Designing a minibinder against dTDP-4-dehydrorhamnose 3,5-epimerase

The chemical problem at this site on dTDP-4-dehydrorhamnose 3,5-epimerase was to fit helices against a surface of strands and loops. Aliphatic and aromatic side chains lay there among lysines and exposed backbone groups, so a binder had to cover the greasy parts without leaving buried polar atoms unpaired.

Target sequence: MGKVISKKIAVNGVLLTPLKIITVKGGNVLHGMKSTDPGYEGFGETYFSVVEPNAIKAWKRHHQMTLNLIVPIGAIRFVIYDGRQSSSSYQEFSEVTLSTDYYFRLTVPPMIWMGFQGVSKTNSMLLNVADIAHTSEEADRQERNEIKYDWELGK

Starting binder, 76 residues: QELTPEERAEELTRAFFRQVIEEGLEDRPANELAERYIAFMREHGFAPGEEYVQMLLMYLEALREDREGFIEELRQ

Modelled complex:
Amino acid sequence: MGKVISKKIAVNGVLLTPLKIITVKGGNVLHGMKSTDPGYEGFGETYFSVVEPNAIKAWKRHHQMTLNLIVPIGAIRFVIYDGRQSSSSYQEFSEVTLSTDYYFRLTVPPMIWMGFQGVSKTNSMLLNVADIAHTSEEADRQERNEIKYDWELGK
Amino acid sequence: QELTPEERAEELTRAFFRQVIEEGLEDRPANELAERYIAFMREHGFAPGEEYVQMLLMYLEALREDREGFIEELRQ
């Protein structure tokens, strides 16, 4: 019996959780997160980030923060790179585009590099529901070209 | 002789997609199909984890990329 599929997200520990959109008169309700959901590790802070069309923001890695990312407006392509030397998915890339047409929460555990790009014709918005609050010493950054990824092929 | 949990999950996943196609649901949003799939697996005794969400999404991608080839694979 042949295998039909392979793993959509190759980076170990990263989760995709389907979210509900409830149709109601006057405007739909878009679910975000419950404390009982997969990927919830506690609450530290939450923020919105606006991403302009085609804008690329890369690369950031958190040492302790678990990210829970939701895209309620527009469409954002997330790219995840596993730099953890002891991981079975070491040096693997994964990508997923989130929007209200593909409405999942993306959970990114600590020590994984992440970047993202706005891919709608208008501004996009993400929400991060993080388990800890930001501190300046908790995250690493690398320039876009220091992790090789072709942002034009992912379109 | 007895199916492993993985083999049984694959059979259930194939059955789920046969039903999706028969009911004309393949164009529904991926998150709605994922929630239907989670409910289906739970009904059949599985507590699906992240690997089953991944499986659903990869099957759905294959279906949307080549419907006729996907249907032919399901017949086997």
């Amino acid at each position: 019996m042949g295998k039909v599929i392979s793993k959509k997200i190759a980076v170990n520990g990263v989760l995709l959780t389907p979210l509900k959109i409830i149709t109601v008169k006057g405007g739909n309700v878009l679910h975000g997160m419950k404390s009982t959901d997969p990927g919830y590790e506690g609450f530290g802070e939450t923020y919105f980030s606006v991403v302009e069309p085609n804008a690329i923001k890369a690369w950031k890695r958190h040492h302790q923060m678990t990210l829970n990312l939701i895209v309620p407006i527009g469409a954002i392509r997330f790219v995840i790179y596993d730099g953890r030397q002891s991981s079975s998915s070491y040096q693997e890339f994964s990508e997923v585009t989130l929007s209200t047409d593909y409405y999942f929460r993306l959970t990114v555990p600590p020590m994984i590099w992440m970047g993202f790009q706005g891919v709608s014709k208008t501004n996009s918005m993400l929400l991060n529901v993080a388990d800890i609050a930001h501190t300046s010493e908790e995250a690493d950054r690398q320039e876009r070209n220091e992790i090789k990824y072709d942002w034009e092929l992912g379109k | 002789q007895e199916l492993t949990p993985e083999e049984r999950a694959e059979e259930l996943t194939r059955a789920f997609f046969r039903q999706v196609i028969e009911e004309g649901l393949e164009d529904r949003p991926a998150n709605e199909l994922a929630e239907r799939y989670i409910a289906f697996m739970r009904e059949h005794g599985f507590a699906p984890g992240e690997e089953y969400v991944q499986m659903l999404l990869m099957y759905l991608e294959a279906l949307r990329e080549d419907r006729e080839g996907f249907i032919e694979e399901l017949r086997q």

All structures and binding effects described here were predicted by computation, and none was measured.

At the outset, binder helix 2 lay across target Pro18 and the aromatic stretch from Tyr102 to Phe104. Helix 3 shared that patch and also reached target Leu15, Leu16 and the segment from Ile5 to Ile9. Each step altered the current lead, initially this starting design.

1. Introduced together, arginine 14 to serine, asparagine 31 to valine and glutamate 50 to valine were a large setback for predicted binding. Binder Asn31 and Glu50 had hydrogen-bonded to the backbone of target Leu19 and Leu16, respectively, while Arg14 only grazed the target. The variant could not be placed reliably. Valine has no polar side-chain atoms, so lost hydrogen bonding was a plausible cause.

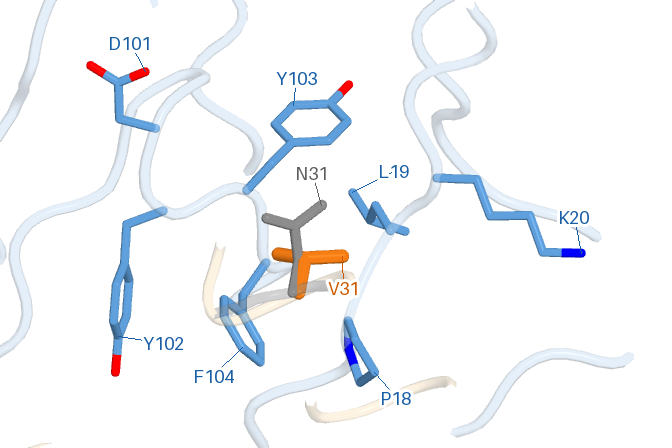
Asparagine 31 to valine, overlaid on the earlier pose, with the old side chain gray, the new one orange and target residues, including Pro18, Leu19 and Tyr103, blue. These views use one predicted model apiece and draw its polar contacts as dashes; the discussion ignores those that don't recur across predictions.

2. In modelled binding, the variant with methionine 55 to glutamine and tyrosine 59 to arginine was essentially unchanged, and it was not kept. Both helix 3 residues had rested on target Ile5. Gln55 still did, while Arg59 made no lasting contact, suggesting that the tyrosine's contact was worth little.

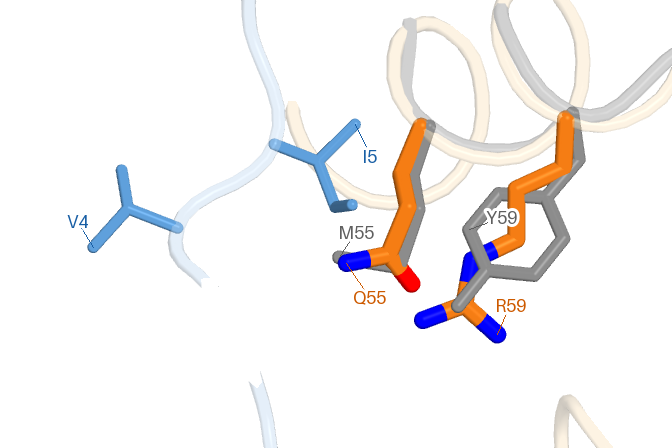
Methionine 55 to glutamine and tyrosine 59 to arginine, beside target Val4 and Ile5.

3. The predicted outcome of valine 53 to tyrosine with phenylalanine 70 to methionine was a loss of binding. Binder Val53, on helix 3, had lightly touched target Leu16, Pro18 and Phe104, whereas Phe70, on helix 4, had no regular partner on the target. No dependable complex emerged. Tyrosine may have been too bulky, or losing the phenylalanine may have disturbed the binder's own packing.

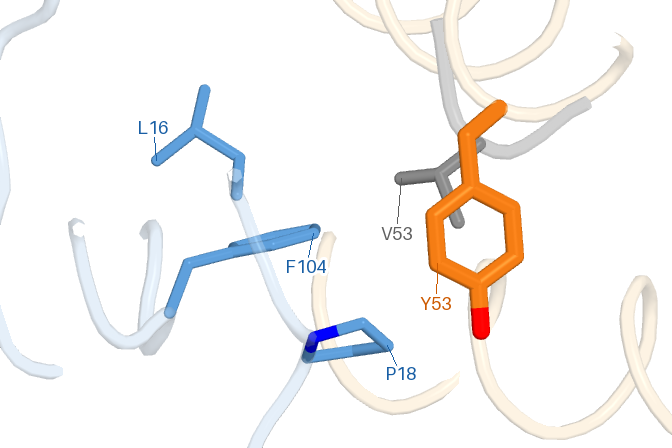
Valine 53 to tyrosine, with target Leu16, Pro18 and Phe104.

4. Set against the current lead, the variant with asparagine 31 to methionine and phenylalanine 70 to tryptophan was predicted to bind far more weakly. Besides its hydrogen bond, binder Asn31 had fitted against target Pro18, Tyr103 and Phe104. The variant's placement was uncertain. Both nonpolar replacements had now fared badly, hinting that the amide mattered, although neither was tested alone.

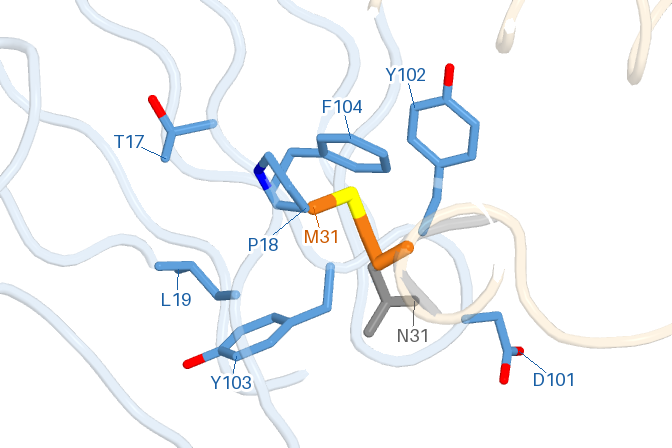
Asparagine 31 to methionine, overlaid on the earlier pose near target Pro18, Leu19 and Tyr103.

5. For modelled engagement of the target, the outcome of alanine 30 to glycine with glutamate 73 to methionine was a large loss. The methyl of binder Ala30 had sat against target Tyr102 and Phe104, while Glu73 on helix 4 made no persistent contact. The variant had no clear bound arrangement. Glycine may have both removed useful packing and loosened helix 2.

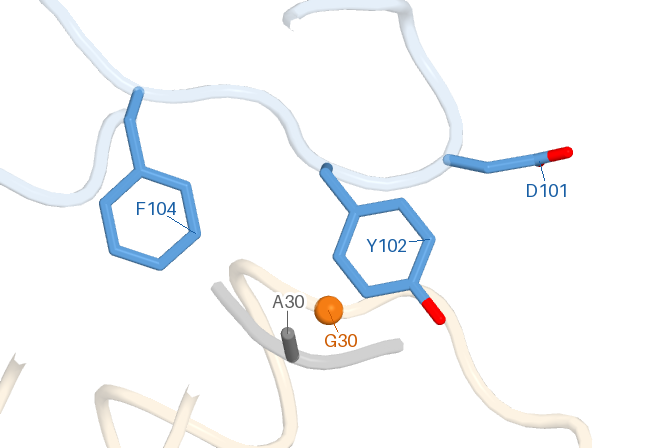
Alanine 30 to glycine, facing target Asp101, Tyr102 and Phe104.

6. In this binder, glutamate 50 to isoleucine and tyrosine 59 to tryptophan were a setback for computed binding. Binder Glu50 had lain against target Leu15 and bonded to the Leu16 backbone, and binder Tyr59 had covered target Ile5. The new contacts could not be established. A branched hydrocarbon perhaps suited that strand poorly, though the larger ring at 59 could also have interfered.

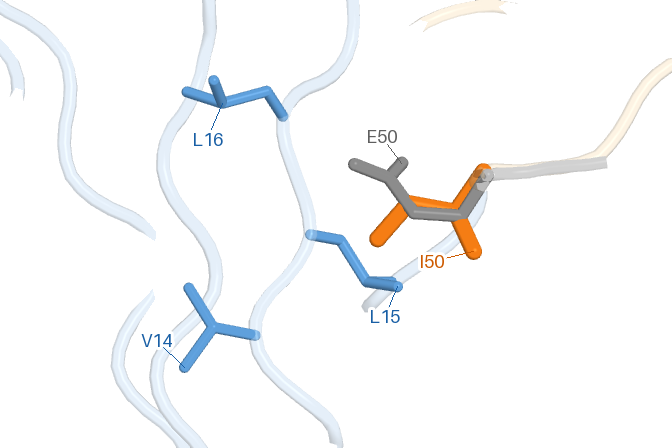
Glutamate 50 to isoleucine, overlaid on the earlier pose beside target Val14, Leu15 and Leu16.

7. As for predicted binding, the variant with leucine 57 to arginine and glutamate 73 to aspartate was severely impaired. Binder Leu57, on helix 3, had nestled against target Tyr102 and Phe104, and the variant found no convincing fit. Since the change at 73 was conservative and outside the interface, the likelier cause was putting a long, charged side chain into a hydrophobic contact.

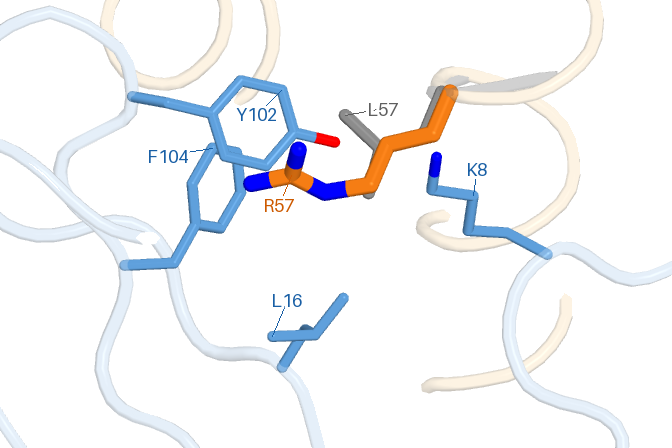
Leucine 57 to arginine, overlaid on the earlier pose among target Lys8, Leu16, Tyr102 and Phe104.

8. The result of alanine 30 to proline with glutamate 35 to arginine was a large loss of predicted binding. On helix 2, Ala30 had met the target's aromatic patch, and Glu35 had lain against target Pro18 and Lys20. With no trustworthy model of the complex, two explanations stayed open: proline could have distorted the helix, and arginine could have repelled the lysine.

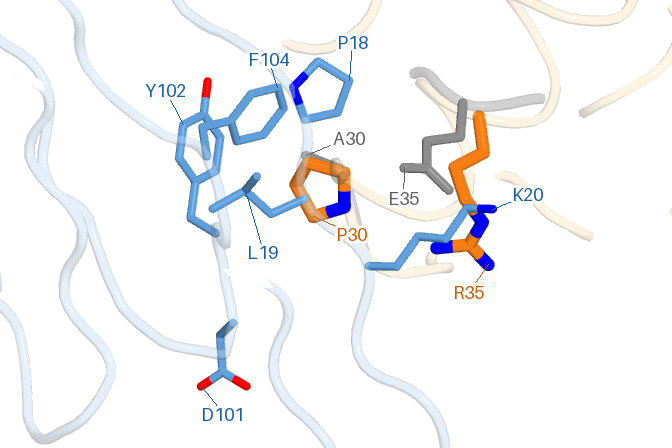
Alanine 30 to proline and glutamate 35 to arginine, overlaid on the earlier pose near target Pro18, Lys20, Tyr102 and Phe104.

9. Compared with the current lead, the variant carrying valine 53 to tyrosine and methionine 58 to arginine was a much weaker binder in the predictions. Binder Met58 had stretched along target Ile5 to Lys8, so arginine would have brought positive charge near two lysines. The variant's position was unresolved, and crowding by Tyr53 was again a possible contributor.

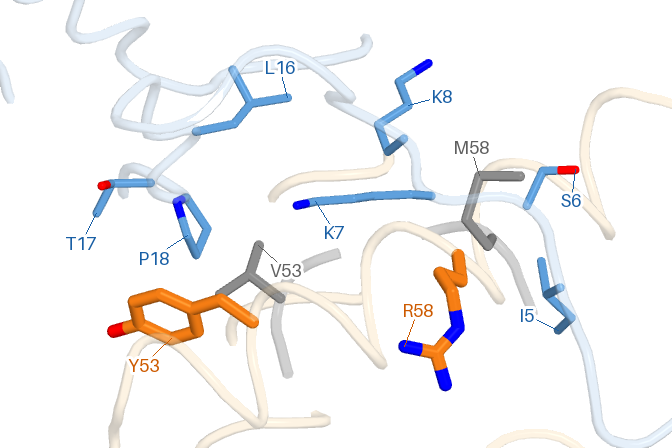
Methionine 58 to arginine and valine 53 to tyrosine, with target Ile5 to Lys8 and Leu16 to Pro18.

10. The effect of glutamate 50 to lysine and methionine 55 to tryptophan on computed engagement was a large loss. These reversed a charge beside target Leu15 and added bulk beside target Ile5, leaving no well-defined complex. Either could have been responsible, but every variant lacking binder Glu50 had so far lost ground.

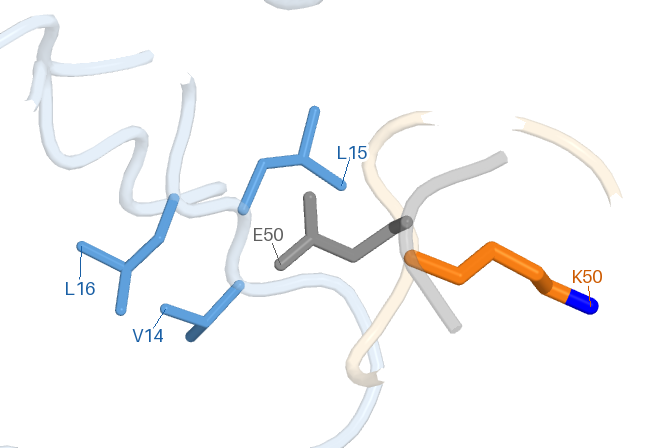
Glutamate 50 to lysine, next to target Val14, Leu15 and Leu16.

11. Introduced into the binder, alanine 34 to glycine and glutamate 73 to methionine improved predicted binding, and this variant became the current lead. Binder Ala34 had pressed on target Pro18 and Phe104, whereas Gly34 only brushed Pro18, and position 73 stayed disengaged. Binder Val53 now met target Pro18, and binder Gln54 gained a hydrogen bond to the target's Val14 backbone. Binder Glu50 exchanged target Leu15 for Pro38, while binder Asn31 lost its packing on Pro18. Removing the methyl may have let the helices settle differently, although neither change was isolated. That Met73 was tolerated here also pointed to Gly30 as the trouble in step 5.

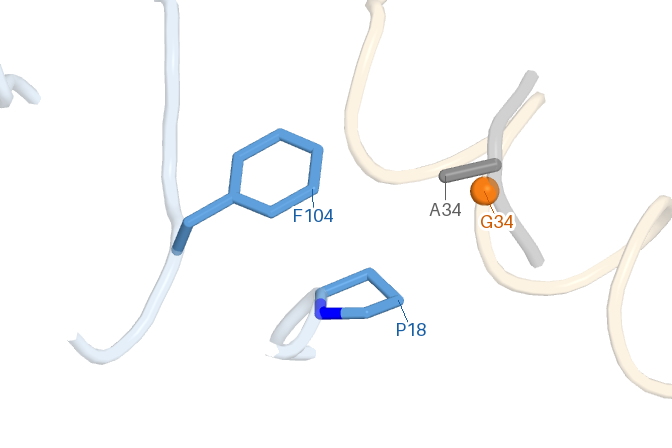
Alanine 34 to glycine, opposite target Pro18 and Phe104.

12. In terms of modelled binding, the variant with leucine 57 to alanine and glutamate 61 to methionine was badly impaired. Binder Leu57 had filled the space between target Leu16, Tyr102 and Phe104, while Glu61 scarcely reached target Lys8. No reliable placement remained. Alanine probably left a hollow in the hydrophobic patch, which, with step 7, suggested that both size and nonpolar character mattered.

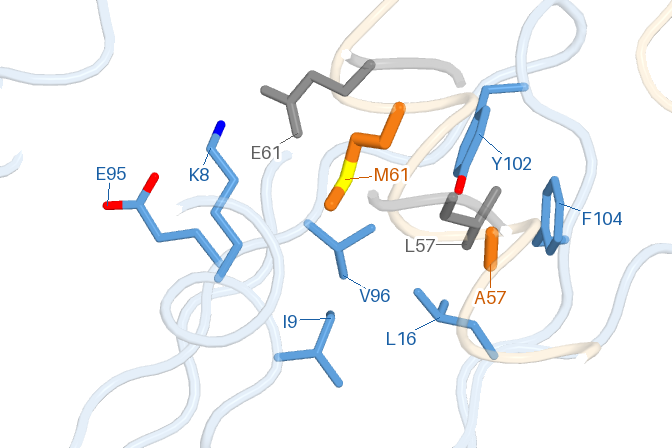
Leucine 57 to alanine and glutamate 61 to methionine, with target Lys8, Leu16, Tyr102 and Phe104.

13. The outcome of glutamate 10 to histidine, glutamate 50 to valine and tyrosine 59 to isoleucine was a steep fall in expected binding. Binder Glu10, on helix 1, had skimmed target Gly2 to Val4, while binder Glu50 and Tyr59 had rested on target Pro38 and Ile5, respectively. The new interface was indeterminate. Losing Glu50 was the recurring suspect, again in company with other changes.

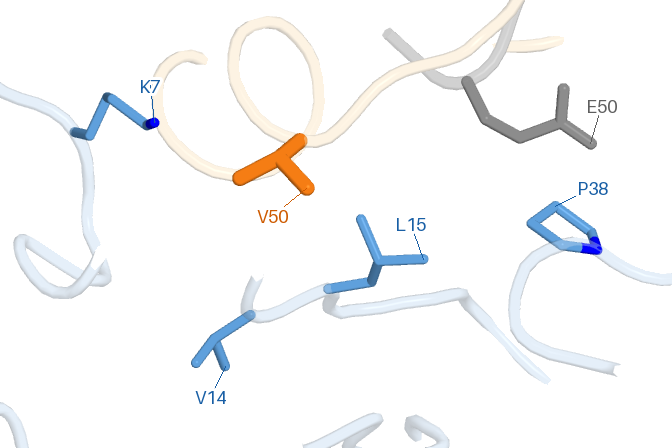
Glutamate 50 to valine, overlaid on the earlier pose near target Val14, Leu15 and Pro38.

14. The variant with glutamate 7 to histidine and glycine 34 to valine, set against the current lead, was a far weaker predicted binder. Binder Glu7 had held no stable contact, but Gly34 faced target Pro18. The variant did not settle convincingly on the target, most likely because a branched side chain at 34 held helix 2 away from the proline ring.

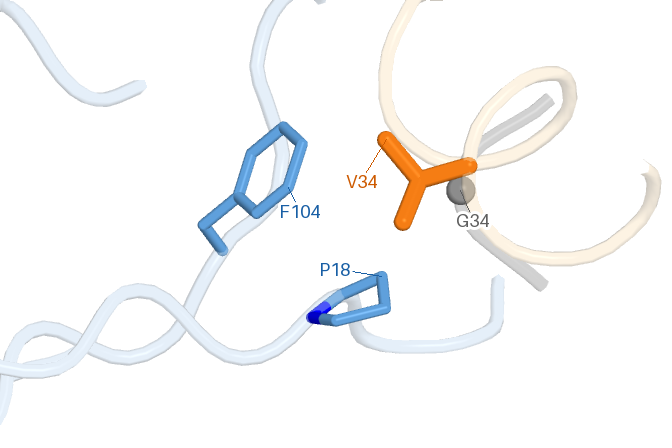
Glycine 34 to valine, opposite target Pro18 and Phe104.

15. For predicted engagement, the outcome of proline 48 to serine with glutamine 54 to histidine was an improvement, and both were carried forward. Binder Gln54 had hydrogen-bonded to the backbone of target Lys8, Ile9 and Val14, whereas His54 lay against Lys8, Ile9 and Ala10. In a binder loop, Ser48 just reached target Leu15, where proline had made no regular contact. The binder shifted: its Glu35 formed a salt bridge with target Lys20, and its Glu50 regained target Leu15 and made a backbone-to-backbone hydrogen bond with Leu16. Binder Val53, Leu57 and Met58 lost their packing on target Pro18, Leu16 and Lys7, respectively. The gain may have come from this overall reseating and could not be assigned to either change.

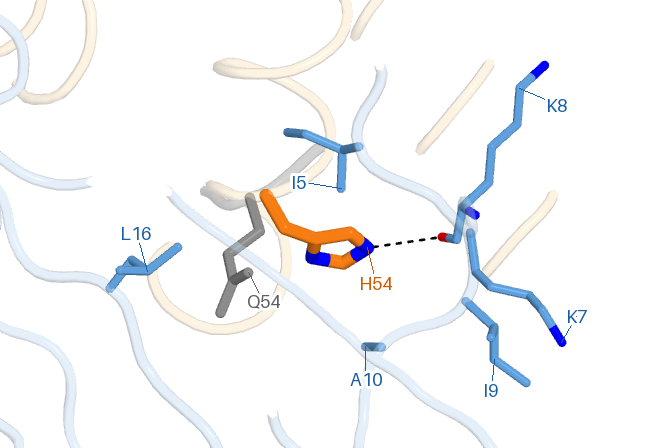
Glutamine 54 to histidine near target Lys8, Ile9 and Ala10, with the old binder overlaid on the new pose.

16. Made in the current lead, arginine 64 to methionine and glutamate 65 to histidine were a major setback for modelled binding. On helix 3, Arg64 had hydrogen-bonded to target Tyr102, which Met64 merely grazed, and His65 did not retain the contact of Glu65 with target Gly2. Losing the polar partner for Tyr102 seemed the likelier cause, though the two effects were not separated.

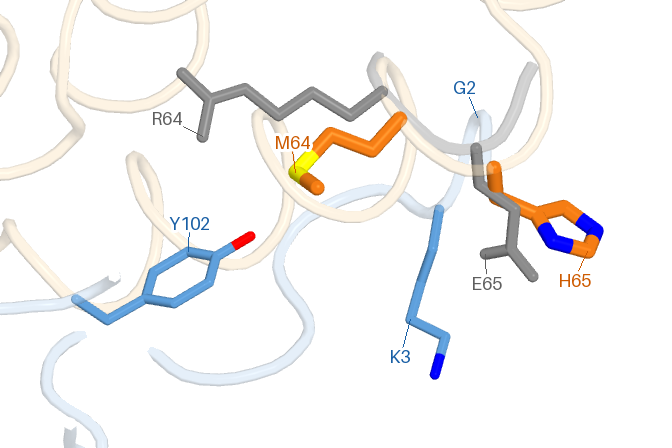
Arginine 64 to methionine and glutamate 65 to histidine, with target Gly2, Lys3 and Tyr102.

17. In computed binding, the variant with glutamate 10 to aspartate and methionine 58 to serine was about unchanged, so the current lead stood. Binder position 10 traded a faint touch on target Lys8 for one on Ser6. Binder Met58 had leaned on target Lys8, while Ser58 only brushed Ile5 and Lys8, suggesting that this packing contributed little in the shifted pose.

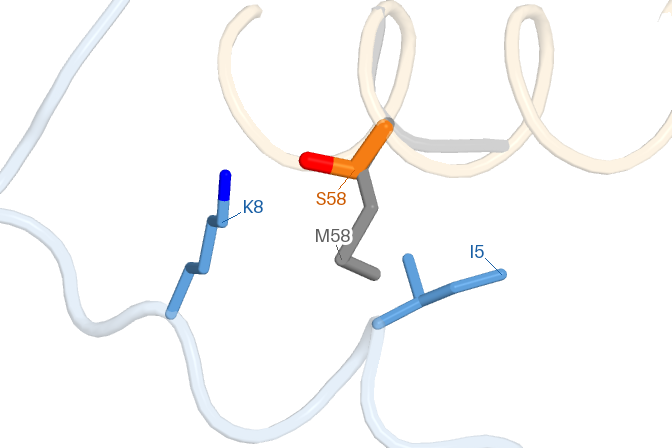
Methionine 58 to serine, beside target Ile5 and Lys8.

18. The outcome of tyrosine 37 to phenylalanine, methionine 55 to isoleucine and methionine 73 to glutamate was a gain in predicted binding, and all three entered the current lead. Binder positions 37 and 55 had no sustained target contact before or after, and the restored Glu73 made only a glancing one with target Met1. The contacts did not explain the gain; an effect on the binder's own fold was one possibility.

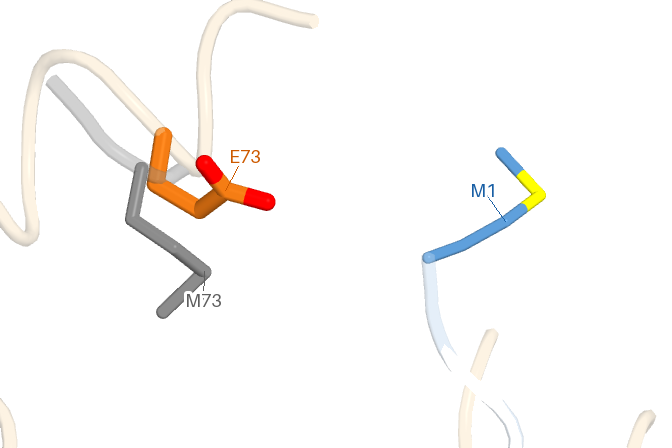
Methionine 73 to glutamate, with target Met1.

19. For modelled engagement, glutamate 7 to glutamine with histidine 54 to tyrosine brought no real change, and neither was kept. Binder position 7 remained out of steady contact. Binder His54 had rested on target Ala10, and Tyr54 covered Ile9 as well, so the site appeared to accept either ring without rewarding the larger one.

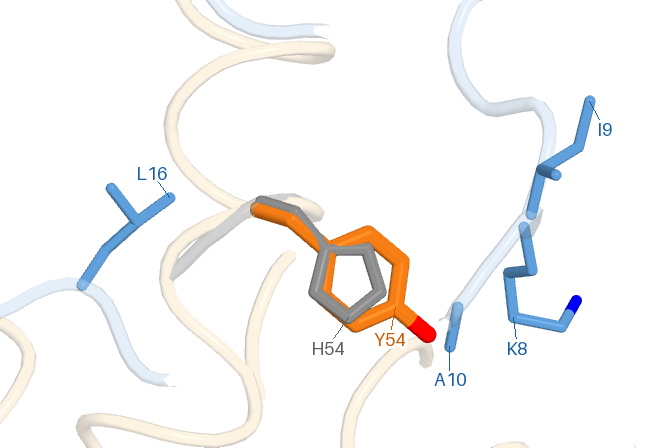
Histidine 54 to tyrosine, among target Lys8, Ile9, Ala10 and Leu16.

The best design came from step 18. It was predicted to bind far better than the start, with a confidently modelled interface. It retained alanine 34 to glycine, tyrosine 37 to phenylalanine, proline 48 to serine, glutamine 54 to histidine and methionine 55 to isoleucine, while position 73 had returned to glutamate.

Final sequence: QELTPEERAEELTRAFFRQVIEEGLEDRPANELGERFIAFMREHGFASGEEYVHILLMYLEALREDREGFIEELRQ

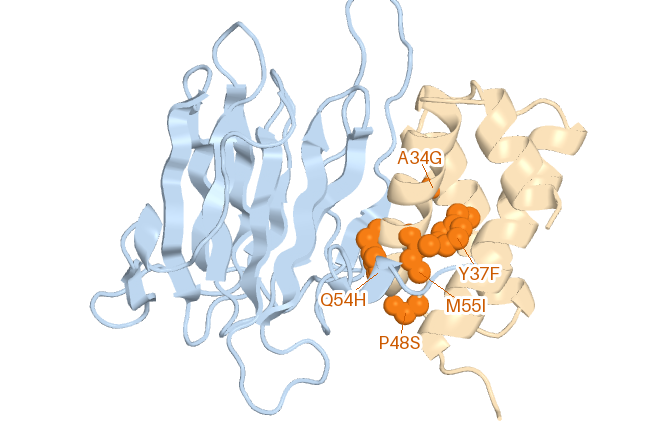
The whole final complex, with the target pale blue, the binder pale orange and side chains that differ from the start as orange spheres.

The predictions favored a close hydrophobic fit over target Pro18, Tyr102 and Phe104, supplied by binder Ala30, Ile38, Val53 and Leu57, with as little bulk as possible at 34. Around it they favored polar partners: binder Asn31 for the target's Leu19 backbone, Glu35 for target Lys20 and Arg64 for target Tyr102. They also favored glutamate at binder position 50, along target Leu15 to Thr17, although its final hydrogen bond came from its backbone. Either histidine or tyrosine served at 54, beside target Ala10, and positions 55, 58 and 59 tolerated some polar replacements.

The predictions argued against glycine or proline at binder position 30, nonpolar residues at 31, valine at 34, branched hydrocarbons or lysine at 50, tyrosine at 53, and shrinking or charging Leu57. Arginine near the target's lysines and the loss of Arg64 also accompanied large predicted losses. Because changes always came in groups, each of these preferences remained an inference.